Engineer: The target is a DUF3081 domain-containing protein from Shewanella colwelliana, possibly just one domain of it: METQIKFTKALLAYSRVTHCGEKTARGYQFNDVEVWADFDGYTCYMQSGGVTLTLLFHGKFLLEYDSRDKLKRFIRQLDKLAH

The starting binder is a nanobody: QVQLVESGGGLAQAGGSLRLSCAASGRTFSLNIMAWFRQPPGKEREFVAAGNRRSGRAYYADSVKGRFTISRDNAKNTVYLQMNSLKPEDTAVYYCAAARLAFEIPLGRGTYWGQGTQVTVSS

Predicted starting complex, target first:
């Protein structure tokens, strides 16, 4: 399931939220997807529906989720945001 | 309006050292991330090292950790890559990149690139 997430697609979705979303205290929000990054942009975060995706800019990522249904929903949101 | 010029490449023996320089010119004040990438023969370009000019925070690919060090001279608007304990696998064209944030580099947005400098490491 994690292998369905492509690093470049996730970064494109991140970029979409920063362009289309509204600023929050730590990042940007578009619909129910929030994104933020550390000061340097080495580590980016995307969170929606109890799922957190952590992106390291050199190609690794980590997922935190508590159900398969939530993860499937999150992946569909990523695909929609990235096209 | 931004130019990056790499220098310091050349031929080295395995176990040797080289120091690469990347001099930046133009409107660079918002470009806090300076990074090195390399393209080995017949392979895709890969990340080597990145540094933030303001925070000093540095990030390295696993393959170069402990051997390569990124540093900067902000007065000269220049970033350096000190390459120690060179291996034949380090043979590549080395590129300097600059961006506002590190993740912009793989996205190809607001990123400036130099022309590259060849590093060749023989056994």
């Amino acid at each position: 399931m994690e292998t369905q997430i492509k690093f470049t697609k996730a970064l494109l979705a991140y970029s979409r939220v920063t362009h289309c979303g509204e600023k929050t205290a730590r990042g940007y929000q578009f619909n129910d997807v929030e994104v933020w990054a550390d000061f340097d942009g080495y580590t980016c975060y995307m969170q929606s529906g109890g799922v957190t995706l952590t992106l390291l800019f050199h190609g690794k990522f980590l997922l935190e989720y508590d159900s398969r249904d939530k993860l499937k929903r999150f992946i569909r949101q990523l695909d929609k945001l990235a096209h | 309006q931004v130019q990056l010029v790499e220098s310091g490449g050349g031929l080295a023996q395995a176990g040797g050292s080289l120091r690469l320089s990347c001099a930046a010119s133009g409107r660079t004040f918002s470009l806090n991330i300076m990074a090195w990438f390399r393209q080995p023969p017949g392979k895709e370009r890969e990340f080597v090292a990145a540094g933030n000019r303001r925070s000093g925070r540095a990030y390295y690919a696993d393959s170069v950790k402990g051997r390569f060090t990124i540093s900067r001279d902000n007065a000269k608007n220049t970033v350096y890559l000190q390459m120690n304990s060179l291996k034949p696998e380090d043979t590549a064209v080395y590129y300097c990149a600059a961006a506002r944030l590190a993740f912009e580099i793989p996205l190809g947005r607001g990123t400036y690139w130099g022309q590259g400098t060849q590093v060749t490491v023989s056994s």

Where does it sit?

Analyst: Its CDR3 lies against a target helix carrying L11, L12, Y14 and S15, while CDR2 meets the target loops around D40, Y42, F57 and H58. Numbering runs sequentially along each chain, without an antibody scheme. All structures and binding changes here come from a computer model's assessment of predicted interfaces, not from measurement.

Engineer: Each variant is built on the baseline, the best design so far. Take P106T with L107H in CDR3. The proline rests on target L11 and F57, the leucine on target L11 and L12.

Analyst: This variant is predicted to bind more weakly, and no reliable pose emerges. Both mutations bring polar groups to a greasy patch, which probably offers them few hydrogen-bond partners.

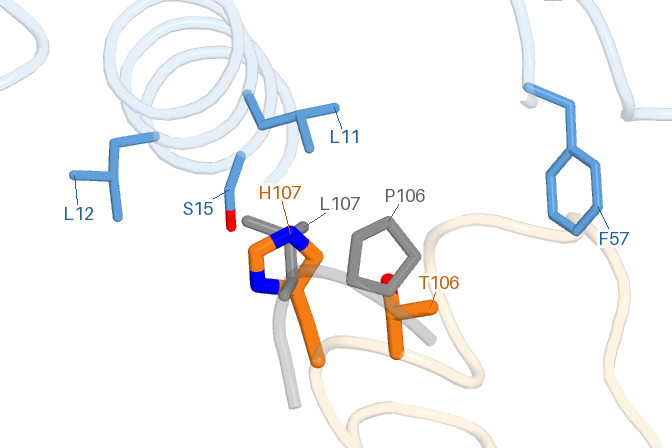
P106T and L107H near target L11, L12 and F57, with old side chains gray, new ones orange and target residues blue. Throughout, dashed lines are the polar contacts of just the one model drawn; some don't hold up in repeat predictions, and the text doesn't count them.

Engineer: What about I33L, S55I, R57S and Y59D? In CDR1, I33 touches target D40 and Y42. In CDR2, S55 grazes target D40, R57 forms salt bridges with target D38 and D40, and Y59 lies against target Y42 and H58.

Analyst: Weaker binding is predicted, with the placement uncertain. Trading an aromatic ring for a negative charge near an acidic loop is a plausible cost, though the mutations can't be separated.

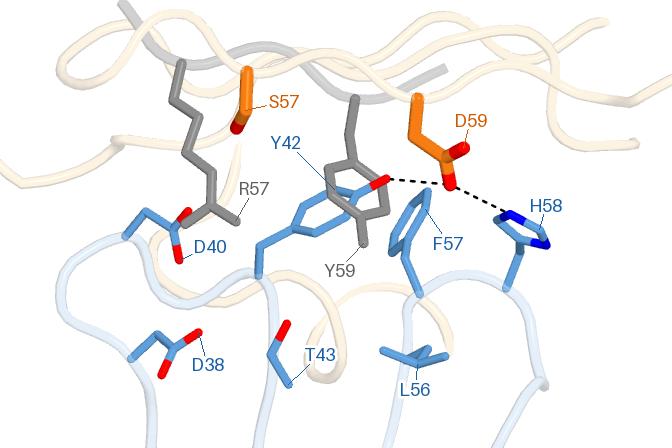
Y59D and R57S beside target D38, D40, Y42 and H58.

Engineer: And L101Y with R109K? In CDR3, L101 contacts target D40 and G41, and R109 hydrogen-bonds to target S15.

Analyst: The pair is predicted to bind more weakly. Without a dependable structure I can only suggest that tyrosine crowds the loop, or that lysine misses arginine's hydrogen bond.

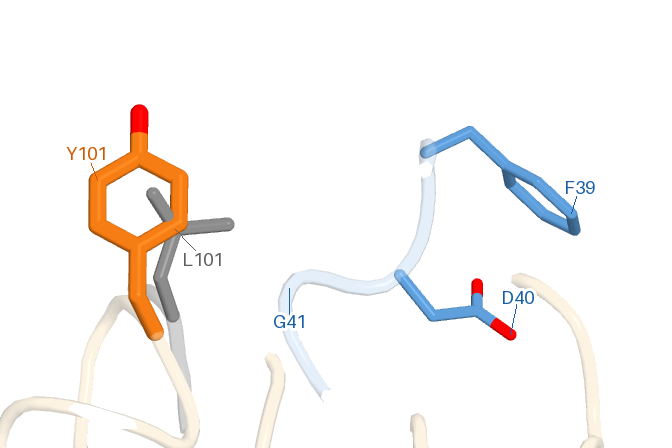
L101Y next to target F39, D40 and G41.

Engineer: Consider Y59K and A102Q. Binder Y59 meets target Y42 and H58. Binder A102 sits against target Y42 and F57, with a backbone hydrogen bond to target D40.

Analyst: The prediction is weaker binding, with no settled pose. Glutamine may be too long for alanine's place between the rings, and lysine lacks tyrosine's flat face.

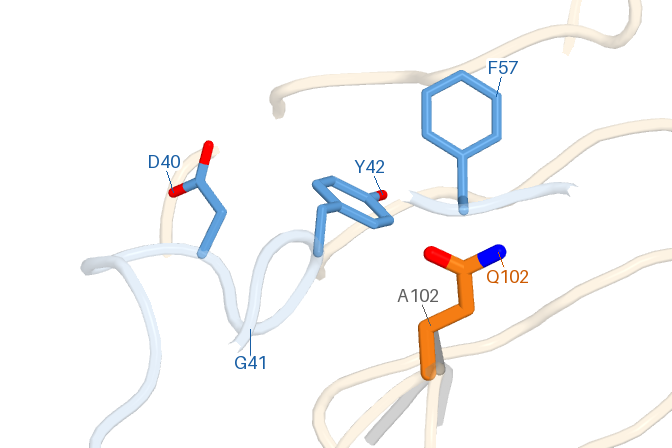
A102Q among target D40, G41, Y42 and F57.

Engineer: Suppose phenylalanine goes in through R57F and L107F. The arginine pairs with target D38 and D40, and the leucine covers target L11 and L12.

Analyst: That is predicted to bind more weakly, and its position is unclear. The salt bridges are no longer possible, but poor fit of either rigid ring could equally be responsible.

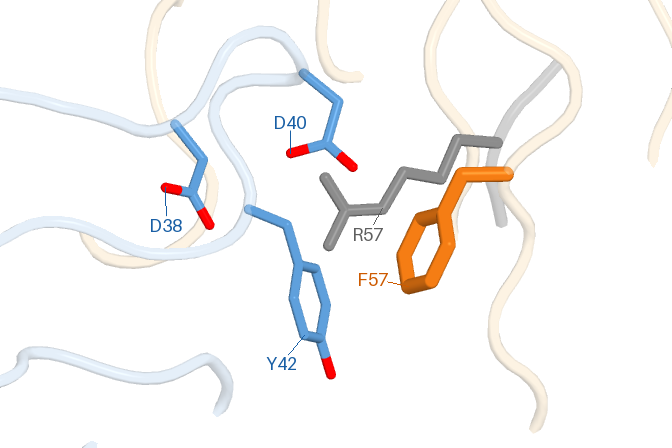
R57F facing target D38, D40 and Y42.

Engineer: How about S55T with P106L? Binder S55 only brushes target D40, and P106 touches target L11 and F57.

Analyst: This variant is predicted to bind more tightly and becomes the baseline. Binder L106 keeps proline's partners and also reaches target F7, while T55 settles against target F39. Binder L107 adds contact with target S15, and R109 hydrogen-bonds to target T18. Leucine probably covers the hydrophobic patch more fully, though either mutation could contribute.

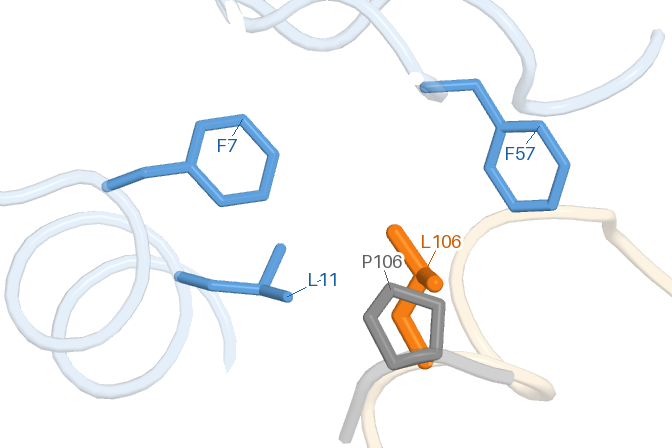
P106L with target F7, L11 and F57.

Engineer: Next come Y59G, L101F, A102I and L106N. Y59 lies on target Y42, F57 and H58, hydrogen-bonding to the histidine. L101 and A102 line the target's D40 loop, and L106 meets target F7, L11 and F57.

Analyst: Much weaker binding is predicted, with no trustworthy pose. The variant removes a ring, adds bulk against the loop and puts an amide on the hydrophobic patch. Any of these could hurt.

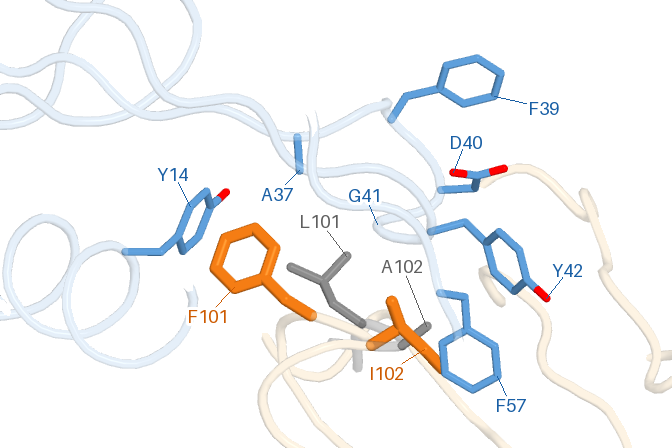
A102I and L101F near target D40, G41, Y42 and F57.

Engineer: What happens with N52H and L106Y? In CDR2, N52 hydrogen-bonds to target D40 and, through backbone, to Y42. L106 contacts target F7, L11 and F57.

Analyst: They are predicted to bind more weakly together, and the arrangement is unresolved. Histidine may not reproduce asparagine's bonding geometry, and tyrosine may be oversized for leucine's spot.

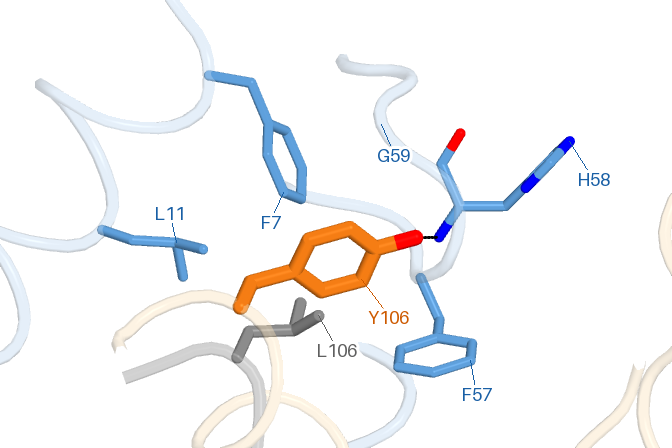
L106Y beside target F7, L11, F57 and H58.

Engineer: And F103L with L106R? In CDR3, F103 touches target Y14, G41 and C44, with a backbone bond to that glycine. L106 sits on target F7, L11 and F57.

Analyst: The model predicts weaker binding and gives no firm pose. Leucine offers less surface than phenylalanine, and arginine's charge likely suits these nonpolar neighbors poorly.

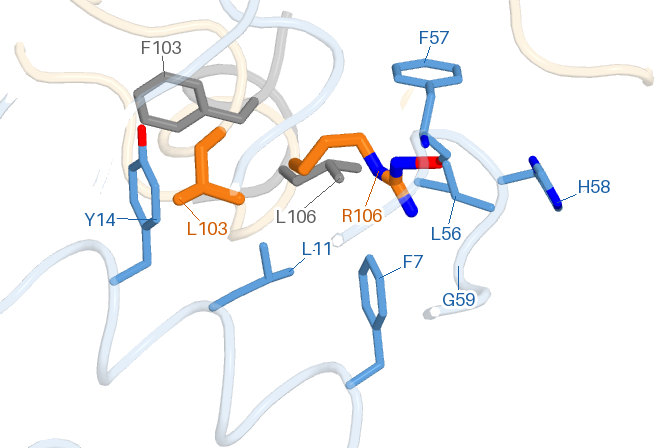
F103L and L106R near target F7, L11, Y14 and F57.

Engineer: Take R57D and Y59F. Binder R57 pairs with target D38 and D40, and Y59 both touches and hydrogen-bonds to target H58.

Analyst: This one is predicted to bind much more weakly, without a credible pose. Aspartate would face like charges, so repulsion is a reasonable guess. Losing the tyrosine hydroxyl may add to it.

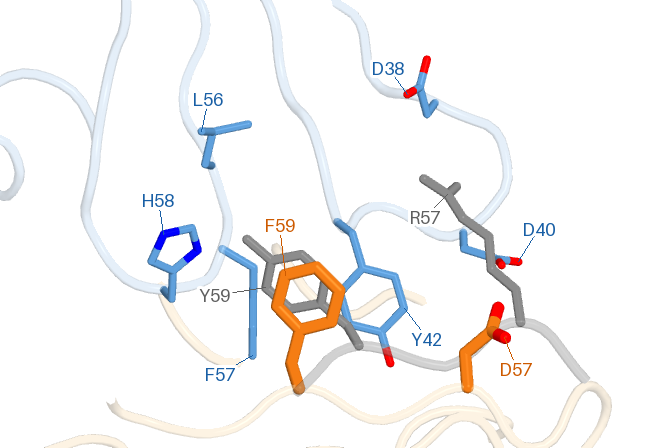
Y59F and R57D by target D38, D40, Y42 and H58.

Engineer: Now G51Q, R57A, E104D and I105V. G51 has a backbone hydrogen bond to target Y42. R57 touches that ring and forms salt bridges with target D38 and D40. In CDR3, E104 and I105 have no steady partners.

Analyst: Much tighter binding is predicted, making this the baseline. The salt bridges disappear, but binder A57 rests on target D40 and keeps a backbone bond to Y42. Binder Q51 grazes target Y42, D104 brushes target S15, T18 and H19, and V105 has no steady contact.

Binder N52 shifts its hydrogen bond to the backbone of target D40, while N52 and I33 lose packing there. New hydrogen bonds join binder T55 to target D40 and binder R100 to target Y28. Removing the long arginine may let the loops reseat, but no single mutation can take the credit.

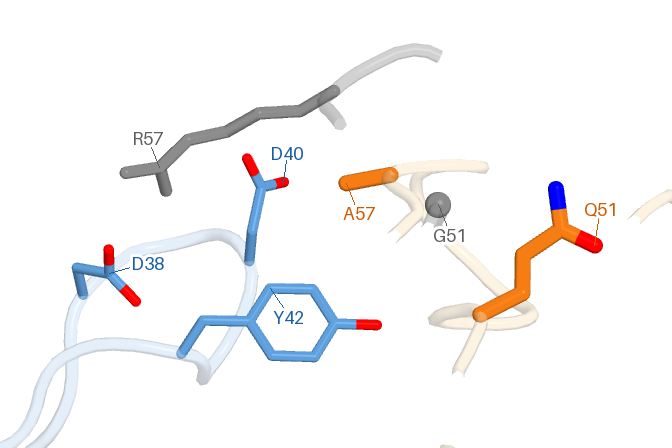
R57A and G51Q near target D38, D40 and Y42.

Engineer: What of Y59R with L106K? Y59 lies on target Y42, F57 and H58, hydrogen-bonding to the histidine's side chain and backbone. L106 touches target F7 and F57.

Analyst: The variant is predicted to bind much more weakly, and its placement is doubtful. Both positions face rings, where flexible, charged side chains probably pack less well.

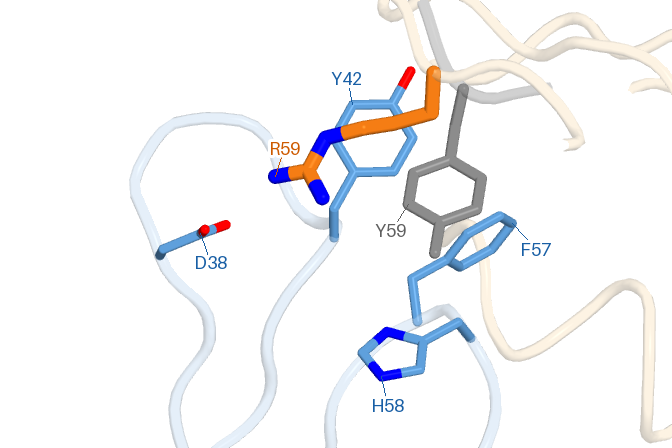
Y59R with target D38, Y42, F57 and H58.

Engineer: Consider N32D, I33T, Q51G and A57R. In CDR1, N32 has no steady contact and I33 skims target D40 and Y42. Q51 grazes target Y42, and A57 rests on target D40.

Analyst: The prediction is much weaker binding. Binder R57 regains its salt bridges to target D38 and D40, and G51 its backbone bond to Y42. Binder D32 has no steady partner, and T33 just reaches target D40. However, binder N52 and Y59 lose their bonds to the target backbone, and Y59 leaves target F57. Those contacts may be worth more than the salt bridges, although the CDR1 mutations cloud the comparison.

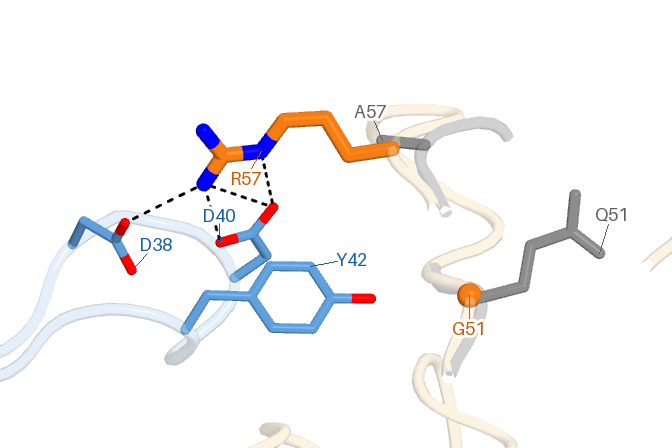
A57R and Q51G near target D38, D40 and Y42, with the old binder laid onto the new pose.

Engineer: How about Y59L, A102P, F103N and D104E? Y59 and A102 both contact target Y42 and F57. F103 now nestles among target L11, Y14, Y42, T43, C44, L55, L56 and F57, and D104 brushes the target helix.

Analyst: It is predicted to bind much more weakly, with no reliable structure. Asparagine would fill that largely hydrophobic pocket poorly, and proline could distort CDR3.

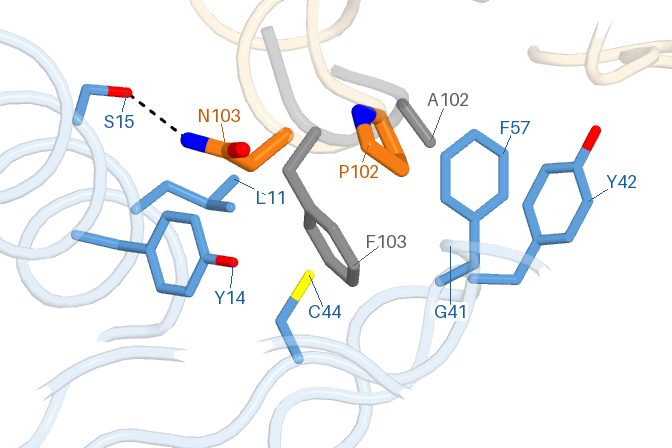
F103N and A102P among target L11, Y14, Y42, C44 and F57.

Engineer: And D104E with L107F? D104 lightly touches target S15, T18 and H19, while L107 lies on target L11 and L12.

Analyst: Much weaker binding is expected here, and the pose is uncertain. Both side chains grow and might crowd the helix, but the existing contacts don't explain so large a change.

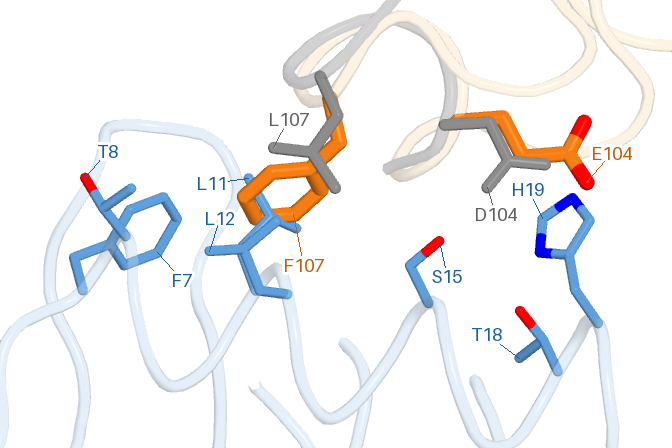
L107F and D104E along target L11, L12, S15, T18 and H19, with the variant laid onto the earlier pose.

Engineer: At the same positions, facing the same helix residues, what about D104F and L107V?

Analyst: This pair is predicted to bind much more weakly, with no dependable pose. Valine may fall short of the target's leucines, while phenylalanine brings bulk to a polar stretch.

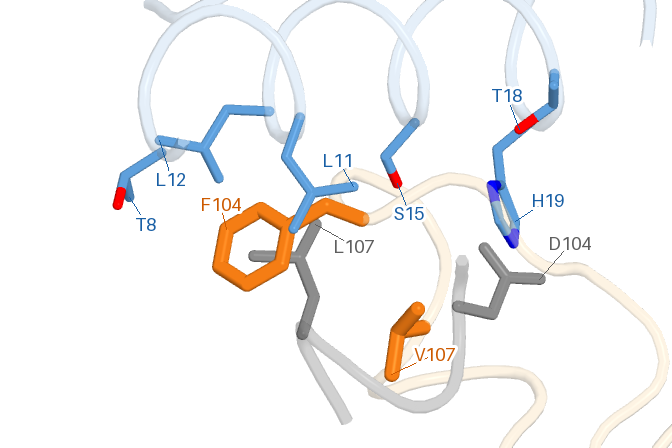
D104F and L107V near target L11, L12, T18 and H19, with the variant laid onto the earlier pose.

Engineer: Take N52F and A58W in CDR2. N52 hydrogen-bonds to the backbone of target D40, and A58 grazes target Y42.

Analyst: The model predicts much weaker binding and cannot place the binder with confidence. Phenylalanine's side chain can't make asparagine's hydrogen bonds, and both rings may obstruct close approach to the loop.

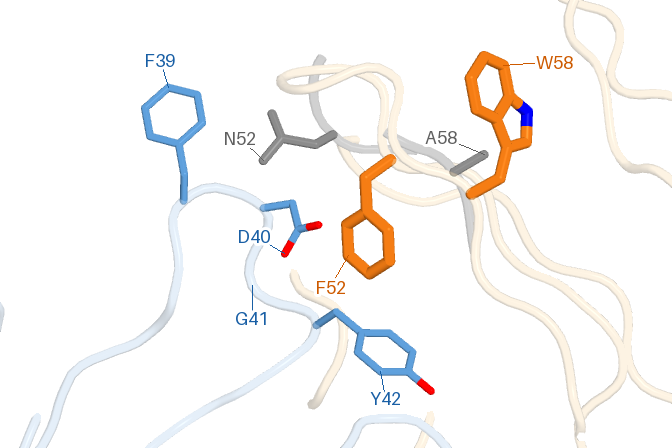
N52F and A58W beside target F39, D40, G41 and Y42.

Engineer: What about I33T with T55S? Binder I33 skims target D40 and Y42. Binder T55 touches target F39 and hydrogen-bonds to D40.

Analyst: This variant is predicted to bind more tightly and is the new baseline. Binder S55 keeps both interactions, and T33 makes no steady contact. Binder N52 gains a bond to the backbone of target F39 and packs on D40 again. Smaller neighbors may give it room. Since I33T appears in an earlier variant predicted to be much weaker, its value is unclear on its own.

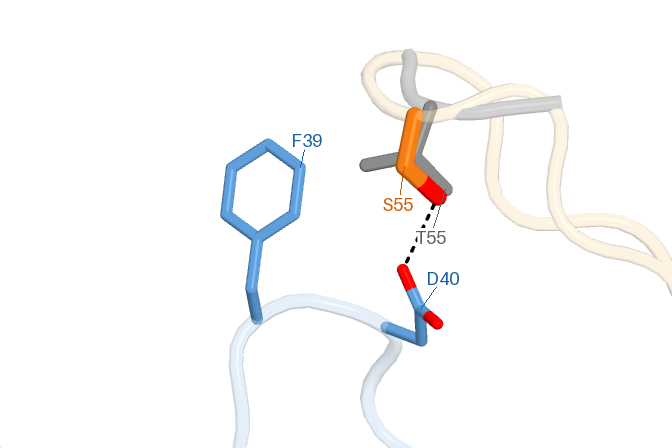
T55S next to target F39 and D40.

Engineer: And S55K with F103I? Binder S55 meets target F39 and D40, and F103 fills the pocket around target Y14, C44 and F57.

Analyst: Binding is predicted to be much weaker, with the pose unresolved. Isoleucine probably can't fill the ring's space, and lysine may be too long for serine's place despite the acid nearby.

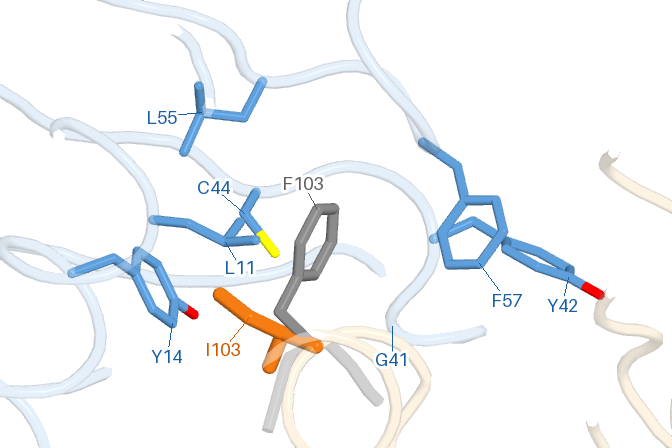
F103I among target L11, Y14, Y42, C44, L55 and F57.

Engineer: Which design is best overall?

Analyst: The one carrying I33T, G51Q, R57A, E104D, I105V and P106L, with position 55 back at serine. It has a confidently modelled interface and is predicted to bind much more tightly than the start: QVQLVESGGGLAQAGGSLRLSCAASGRTFSLNTMAWFRQPPGKEREFVAAQNRRSGAAYYADSVKGRFTISRDNAKNTVYLQMNSLKPEDTAVYYCAAARLAFDVLLGRGTYWGQGTQVTVSS

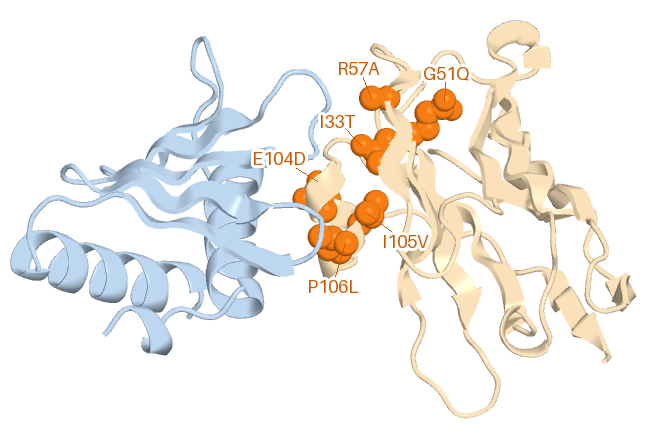
The whole final complex, with the target pale blue, the binder pale orange and side chains that differ from the start as orange spheres.

Engineer: So what does this target want from a binder?

Analyst: The predictions favor a hydrophobic CDR3: phenylalanine at 103 in the pocket by target Y14 and C44, a small alanine at 102, and leucines at 106 and 107 covering target F7, L11, L12 and F57. Binder R100 adds hydrogen bonds to target T18 and Y28.

In CDR2, they favor tyrosine at 59 against target Y42, F57 and H58, compact hydrogen-bonding residues at 52 and 55 beside target F39 and D40, and alanine at 57, even at the price of salt bridges.

They disfavor polar or charged groups on the hydrophobic patch, bulky rings at 52 or 107, an acid at 57, and replacing Y59 or F103. Every variant combines mutations, so these preferences are inferred from patterns rather than isolated effects.